Biochemist: The target is ribonuclease 3 from onion yellows phytoplasma: MKNIQTLFQTLNITPQNLTLYKQALTHSSYSNEQNPPQEDNERLEFLGDAIVGLLMADYLYSQSKEDEGIMTKKRAQAVCERSLTIYAHNIELQNYLLLGKGEKNKDFNAKSIIADTFEALFGAIYLDLGYLTAKKVFHNIVLPHLAKTIYIIDFKTQLQEIVQSEKKTIQYKIVQEQGPAHSKNFVAEVYLEKNLLGTGEGSTKKAAEQKAAQQALSKVAKPKDLLNNKGGKEKELQ

The starting design is a 68-residue minibinder: SAFAEAERRMSEIERIADEYGAAEDDLLTKKSESLYELLDYSLQTGLISGGEFIKIMKRMLRVLLKFQ

Modelled complex:
Amino acid sequence: MKNIQTLFQTLNITPQNLTLYKQALTHSSYSNEQNPPQEDNERLEFLGDAIVGLLMADYLYSQSKEDEGIMTKKRAQAVCERSLTIYAHNIELQNYLLLGKGEKNKDFNAKSIIADTFEALFGAIYLDLGYLTAKKVFHNIVLPHLAKTIYIIDFKTQLQEIVQSEKKTIQYKIVQEQGPAHSKNFVAEVYLEKNLLGTGEGSTKKAAEQKAAQQALSKVAKPKDLLNNKGGKEKELQ
Amino acid sequence: SAFAEAERRMSEIERIADEYGAAEDDLLTKKSESLYELLDYSLQTGLISGGEFIKIMKRMLRVLLKFQ
């Protein structure tokens, strides 16, 4: 088991209350084997979940003018269990965990345990050193990995960047709107100049346009199909 | 890495397009579709970034436009 001071060096922090960090690293399986039982990390995880979520939302809001729906999906991906496990492994957090004997004997530490510990760590940093320090740590150990953890695509933005590199233009049309106000269905088309490139459906105009852009991206990989789709009319070849 | 493999496949597609053009239209389509499947899978599973995906897709579009 690594010395906890190595963790603090990796995080570039100077703890004021070491007990918080020992608690953050204590799984309930370990605390239950102690006499008297130590506090486990569950309450710190509860707090840390909110802190990590806030820091991610703050970053996404500040980085771009993407739609709220896209930012919500990116945040969910970036702070999900899989993603938290990636960040935790990159700081070798698994080497500082206090686990009971039964838990140590399992093949891998469960992703939930490591992810929960990562959140608990941020809870401890926040309580001990404050929000600005938590944000600084977040910038150092989370943000460099977003390329691996955010993989939901803003297809409209991606399509625009791709076609703009070749000085081409795209246009979206909503061609159908149907259903009651609480359950609308929209159909969108996207054109590369005069060529129908993609079609999509969604519960909002933007969702339909995103689906259309997604289909358009797959058609870029099919040169025969793109060249045959002039003005919404296919040349019958795929 | 998944990105390194995608770059390798994209370079092969570019070479075939430059050397043979539209004469190899079916081969280029098959290779582009296979590469897109790799890119899509890799993006959905986090093996590549959105930026890496865009880099390769820009090169695909450039190849497509050479057939016009």

Where do they meet?

Structural biologist: The binder's second and third helices lie against a mostly helical site, formed chiefly by target residues from Tyr151 to Lys168 and from Gln214 to Leu227. None of these binders has been made or assayed, so every structure and binding effect is a prediction. Each round is compared with the baseline, the best design so far.

Biochemist: The first substitution is Asp25Ile, in the binder's second helix, where the aspartate only grazes target Lys224. What would you expect it to do to binding?

Structural biologist: Probably strengthen it greatly. Ile25 rests against target Pro223, Lys224 and Leu227. Proline, leucine and the hydrocarbon stem of lysine form a nonpolar patch, which likely suits isoleucine much better than a short, charged side chain. This becomes the baseline.

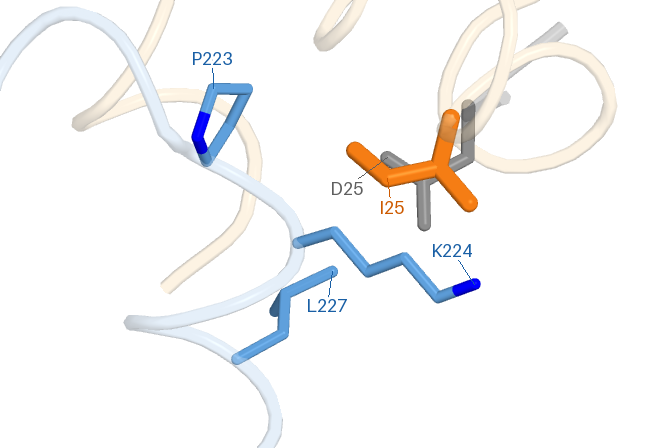
Asp25Ile beside target Pro223, Lys224 and Leu227, with the old side chain gray, the new one orange and target residues blue. These views use one predicted model apiece and draw its polar contacts as dashes; the discussion ignores those that don't recur across predictions.

Biochemist: Gln68Leu changes the binder's terminal residue, which brushes target Asn195. Does it reduce the hold on the target?

Structural biologist: No, the predicted hold is about the same. Leu68 reaches target Leu226, but a contact at the chain's end may be too mobile to add much. The baseline keeps glutamine.

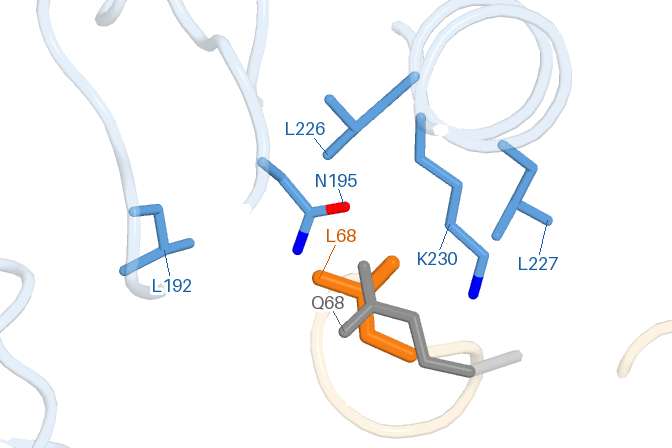
Gln68Leu with target Asn195, Leu226 and Leu227.

Biochemist: In the binder's third helix, Phe53 lies against target Gln158, and Leu65 against target Glu166 and Lys168. Is Phe53Tyr/Leu65Asp predicted to strengthen or weaken binding?

Structural biologist: Predicted to weaken it, so neither is kept. Tyr53 still meets Gln158, while Asp65 trades the leucine's packing for a salt bridge to Lys168. That bridge may not repay the lost packing and a negative charge near Glu166, though the tyrosine could also contribute.

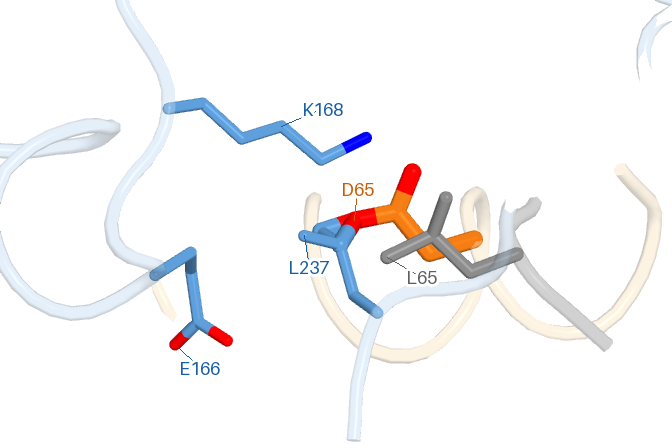
Leu65Asp with target Glu166 and Lys168.

Biochemist: Binder Gln44 skims target Tyr151 and Ile153, while binder Lys58 lies along target Glu161, Ile162 and Ser165. Should Gln44Gly/Lys58Leu be considered a gain-of-binding variant?

Structural biologist: No, it loses a great deal of predicted binding, and the baseline stands. The binder shifts, leaving Gly44 faintly touching target Arg82 and Lys111, and Leu58 against target Gln158 and Ile162. Binder Leu65 finds new partners, but Tyr36, Leu43 and Phe53 lose target Leu217, Ile153 and Gln158, respectively. Glycine may loosen the second helix, or leucine may favor a different seating.

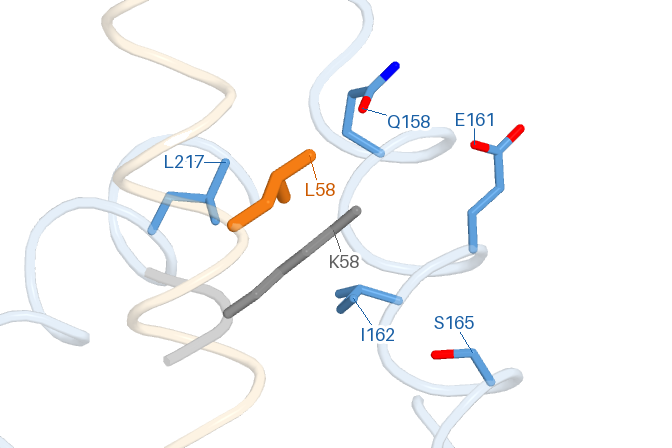
Lys58Leu with target Gln158, Glu161, Ile162 and Ser165.

Biochemist: Binder Glu33 leans on target Lys222, and binder Met60 on target Val220 and Ala221. Is Glu33Thr/Met60Leu tolerated without loss of affinity?

Structural biologist: No, computed affinity falls sharply, and the pair is dropped. The variant cannot be placed reliably on the target, so there are no contacts to explain the loss. Threonine's poorer fit in helices and leucine's branched shape are both possible causes.

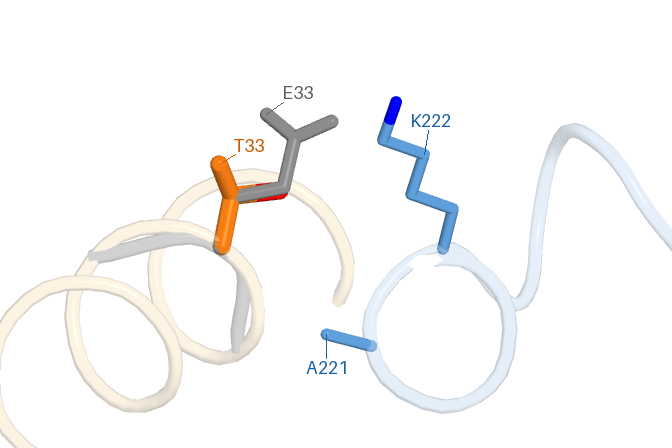
Glu33Thr, laid onto the baseline's pose, with target Ala221 and Lys222.

Biochemist: Ile25Arg/Met57Ile replaces the isoleucine on target Pro223, Lys224 and Leu227, and the methionine on target Ile162, Leu217 and Val220. Does it reduce the binder's hold?

Structural biologist: Yes, the predicted hold is greatly reduced, so both original side chains stay. The bound arrangement is too uncertain to read. Arginine would return a charge to a nonpolar patch, and isoleucine lacks methionine's reach, but either could be responsible.

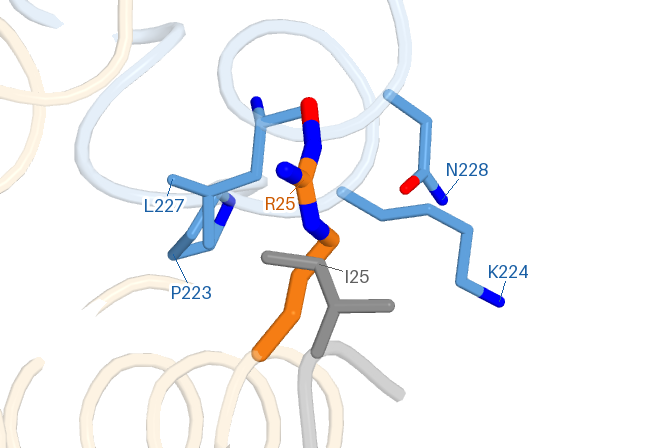
Ile25Arg with target Pro223, Lys224 and Leu227.

Biochemist: Binder Lys58 still contacts target Glu161, Ile162 and Ser165, and binder Leu64 sits on target Pro223 and Leu226. Is Lys58Gln/Leu64Tyr predicted to strengthen or weaken binding?

Structural biologist: Predicted to strengthen it, and both substitutions enter the baseline. Gln58 hydrogen-bonds to the backbone of Glu161 while staying against Ile162 and Ser165. Tyr64 keeps the leucine's partners and adds target Leu197, Val220 and Lys222. The hydrogen bond and the ring's broader coverage could each help, and this round does not separate them.

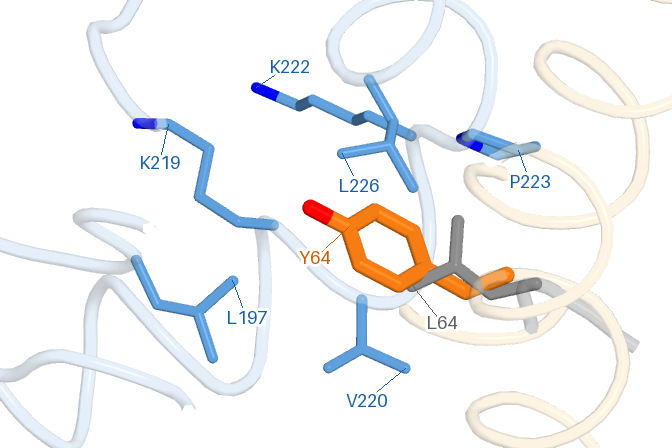
Leu64Tyr with target Leu197, Val220, Lys222, Pro223 and Leu226.

Biochemist: What would you expect from Met60Ser alone, at the binder position covering target Val220 and Ala221?

Structural biologist: Much weaker predicted binding, so methionine stays. Serine hardly reaches either residue. Binder Thr29 also loses its packing against target Pro223, and binder Tyr64 against target Lys222. The long nonpolar side chain seems both to fill space and to support the contacts around it.

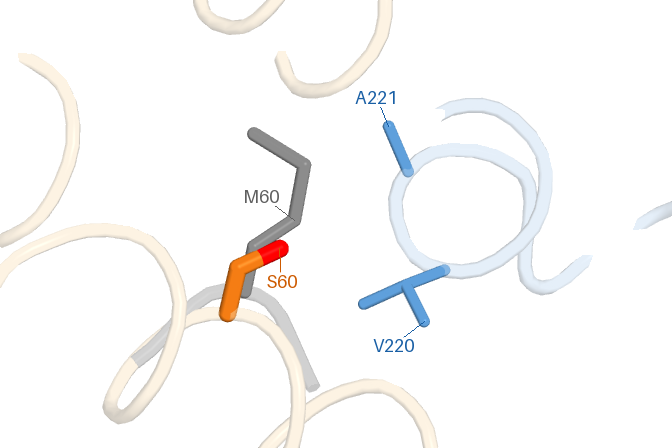
Met60Ser with target Val220 and Ala221.

Biochemist: Glu33Phe/Leu43Asn changes second-helix residues that touch target Lys222 and Ile153, respectively. Should it count as a gain-of-binding variant?

Structural biologist: No, it is predicted to lose binding and is set aside. Phe33 stays on Lys222 and forms a backbone-to-backbone hydrogen bond with target Ala221, while Asn43 still meets Ile153. Binder Tyr64, however, loses Lys222. A polar amide may suit Ile153 poorly, or removing the negative charge beside Lys222 may be costly.

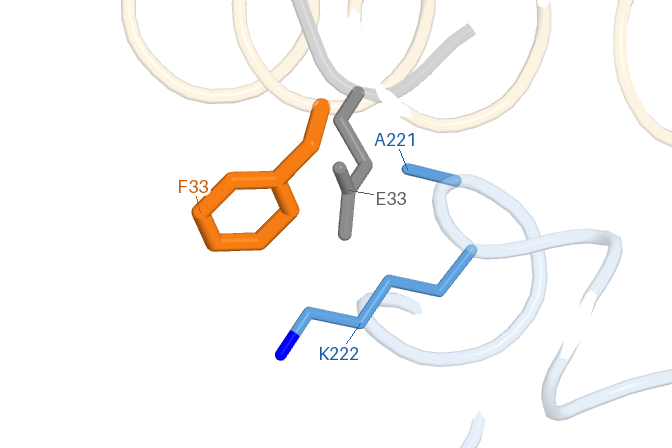
Glu33Phe with target Ala221 and Lys222.

Biochemist: Glu33Trp/Gln58Tyr replaces that glutamate beside target Lys222, along with the glutamine that bonds to target Glu161 and touches Ile162 and Ser165. Is it tolerated without loss of affinity?

Structural biologist: No, the modelled loss is large, and the baseline is unchanged. Trp33 lies against target Ala221 and Lys222, with a backbone hydrogen bond to Ala221, but Tyr58 retains only Ile162. Binder Tyr36, Phe53 and Met57 lose target Leu217, Gln158 and Ile162, respectively. Together, the bulky rings may keep the helices from settling closely.

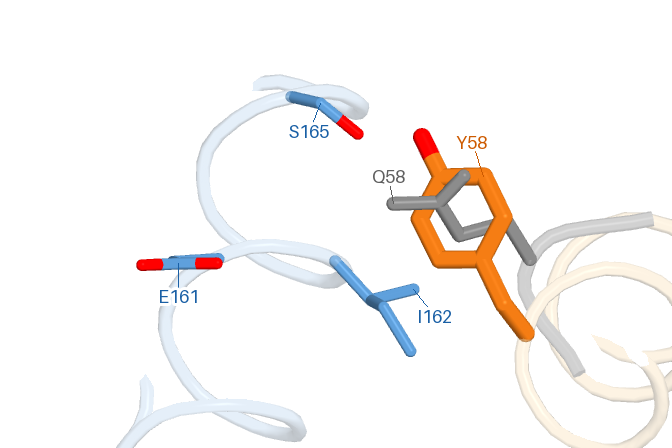
Gln58Tyr with target Glu161, Ile162 and Ser165.

Biochemist: Binder Leu61 nestles among target Ile162, Val163, Glu166 and Val220, and binder Phe67 covers target Pro223 and Leu227. What would you expect Leu61Ile/Phe67Leu to do to binding?

Structural biologist: Probably weaken it, so it is not carried forward. Ile61 exchanges Val163 and Glu166 for target Leu217, and Leu67 keeps only Pro223. Contacts appear elsewhere, including a salt bridge from binder Glu33 to target Lys222, but binder Tyr36, Leu43 and Phe53 all lose packing. Both substitutions preserve hydrophobicity, so shape likely matters at one or both positions.

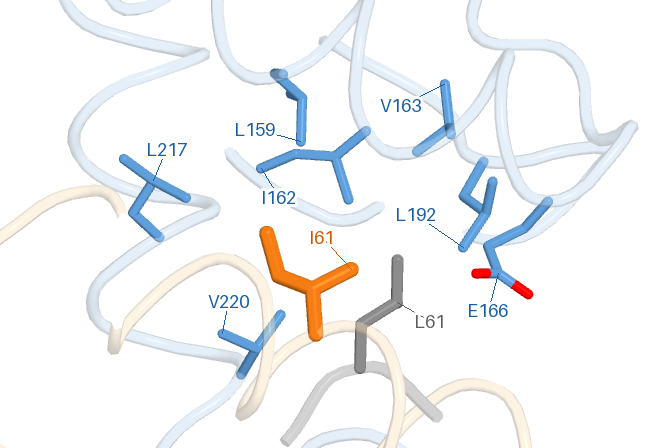
Leu61Ile with target Ile162, Val163, Glu166, Leu217 and Val220.

Biochemist: Leu28Ile/Asp40Met changes two residues in the binder's second helix that make no consistent contact with the target. Does it reduce the hold?

Structural biologist: No, the predicted hold becomes firmer, and this is the new baseline. Met40 settles against target Phe155, while Ile28 just grazes target Pro223. Methionine pairs well with aromatic rings, which offers a plausible explanation, although neither substitution is seen alone.

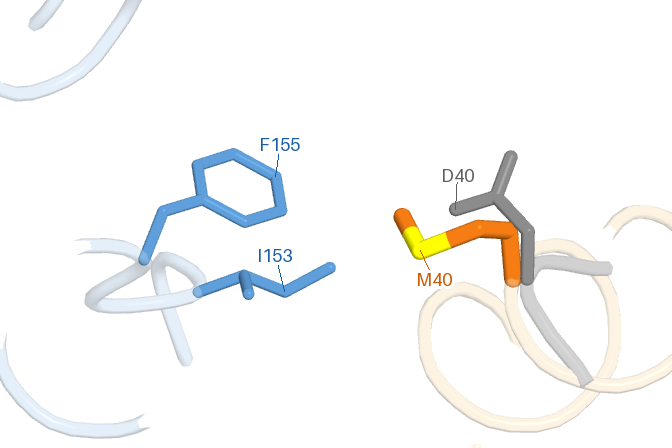
Asp40Met with target Ile153 and Phe155.

Biochemist: Binder Thr45 makes only glancing contact with target Tyr151. Is Thr45Asn predicted to strengthen or weaken binding?

Structural biologist: Neither; predicted binding stays about the same, and threonine remains. Asn45 has no lasting partner, and elsewhere binder Leu65 regains a contact with target Lys168 that the previous round removed. Position 45 probably lies too far toward the edge for this exchange to matter.

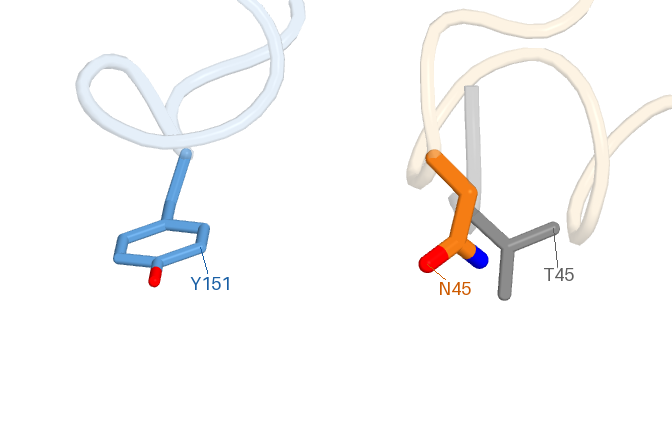
Thr45Asn with target Tyr151.

Biochemist: Gln58Tyr now comes alone, replacing the glutamine that bonds to the backbone of target Glu161 and rests on Ile162 and Ser165. Should it be considered a gain-of-binding variant?

Structural biologist: No, it loses predicted binding, so glutamine stays. Tyr58 lies against target Ser165 and Glu166 and hydrogen-bonds to the latter, while binder Leu61 and Leu65 lose their packing on Glu166. Leu65 does pick up target Lys168. In both tyrosine variants the bond to Glu161 disappears, which suggests it is worth keeping.

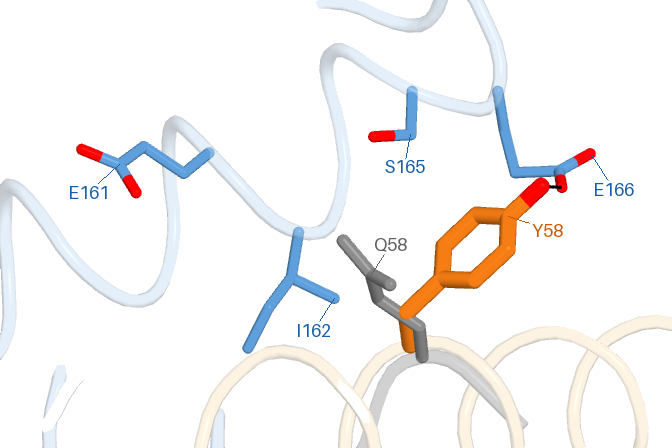
Gln58Tyr with target Glu161, Ile162, Ser165 and Glu166.

Biochemist: Phe67Ile replaces the ring over target Pro223 and Leu227, at the end of the binder's third helix. Is it tolerated without loss of affinity?

Structural biologist: No, predicted affinity drops, and phenylalanine is retained. Ile67 scarcely reaches Pro223 and loses Leu227. Although binder Tyr64 picks up Leu227, both it and Met60 lose target Val220, and binder Phe53 loses target Leu217. Leucine at position 67 also misses Leu227, so the ring's reach appears useful.

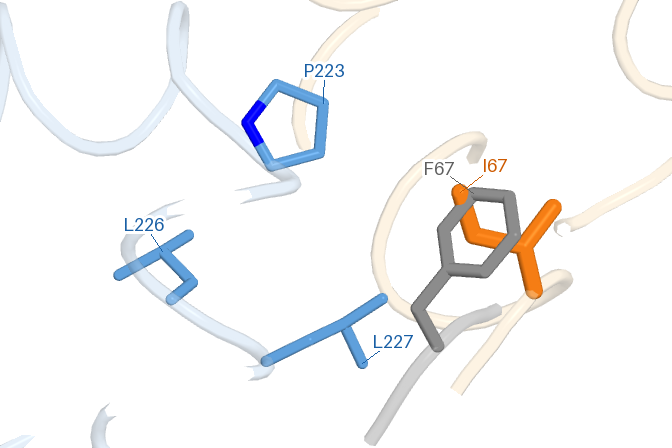
Phe67Ile with target Pro223, Leu226 and Leu227.

Biochemist: Binder Leu43 touches target Ile153, and binder Phe53 now spans target Gln158 and Leu217. What would you expect Leu43Phe/Phe53Leu to do to binding?

Structural biologist: Probably weaken it severely, so the baseline holds. Phe43 remains on Ile153, but Leu53 has no stable contact. Binder Met40, Ile54 and Phe67 also lose target Phe155, Glu161 and Leu227, respectively. The smaller residue at 53 may leave a gap, or the larger one at 43 may push the binder away.

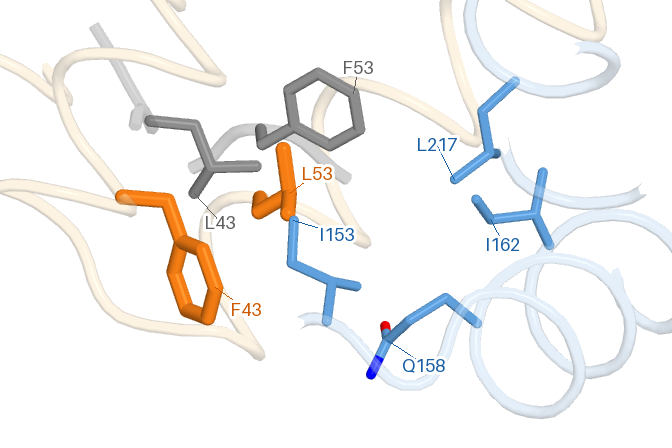
Leu43Phe/Phe53Leu with target Ile153, Gln158, Ile162 and Leu217.

Biochemist: Which design ranks highest overall?

Structural biologist: The one carrying Asp25Ile/Leu28Ile/Asp40Met/Lys58Gln/Leu64Tyr. Its predicted binding is far better than the starting design's, and its interface is modelled with confidence.

Its sequence is: SAFAEAERRMSEIERIADEYGAAEIDLITKKSESLYELLMYSLQTGLISGGEFIKIMQRMLRVYLKFQ

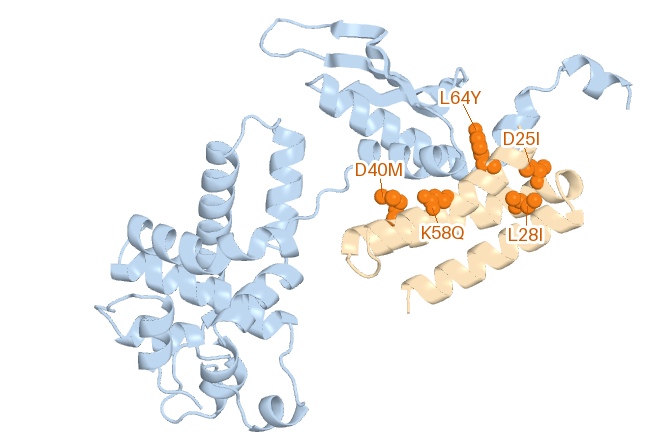
The whole final complex, with the target pale blue, the binder pale orange and side chains that differ from the start as orange spheres.

Biochemist: What does this target want from a binder?

Structural biologist: The predictions favor broad, closely fitted nonpolar packing from two helices. In the middle, binder Met57, Met60 and Leu61 cover the surface around target Ile162, Leu217, Val220 and Ala221, flanked by binder Tyr36 and Phe53. At one end, binder Ile25, Tyr64 and Phe67 surround target Pro223. At the other, binder Met40 and Leu43 meet target Phe155 and Ile153. Polar contacts complete the interface: binder Gln58 bonds to the backbone of target Glu161, while binder Asp26 and Arg62 form salt bridges with target Lys224 and Glu166.

Single substitutions give the clearest preferences: a nonpolar side chain at 25, glutamine over tyrosine at 58, a long nonpolar one at 60 and an aromatic ring at 67. Support for Met40 and Tyr64, and for keeping Glu33, Leu43, Phe53, Met57, Leu61 and Leu65, comes from pairs and is less certain. The exchanges at 45 and 68 make little difference.

The predictions generally disfavor putting small polar or charged residues on nonpolar patches, adding bulk that disturbs neighboring contacts, and treating hydrophobic side chains as interchangeable. A new hydrogen bond or salt bridge needs to be weighed against any packing lost with it.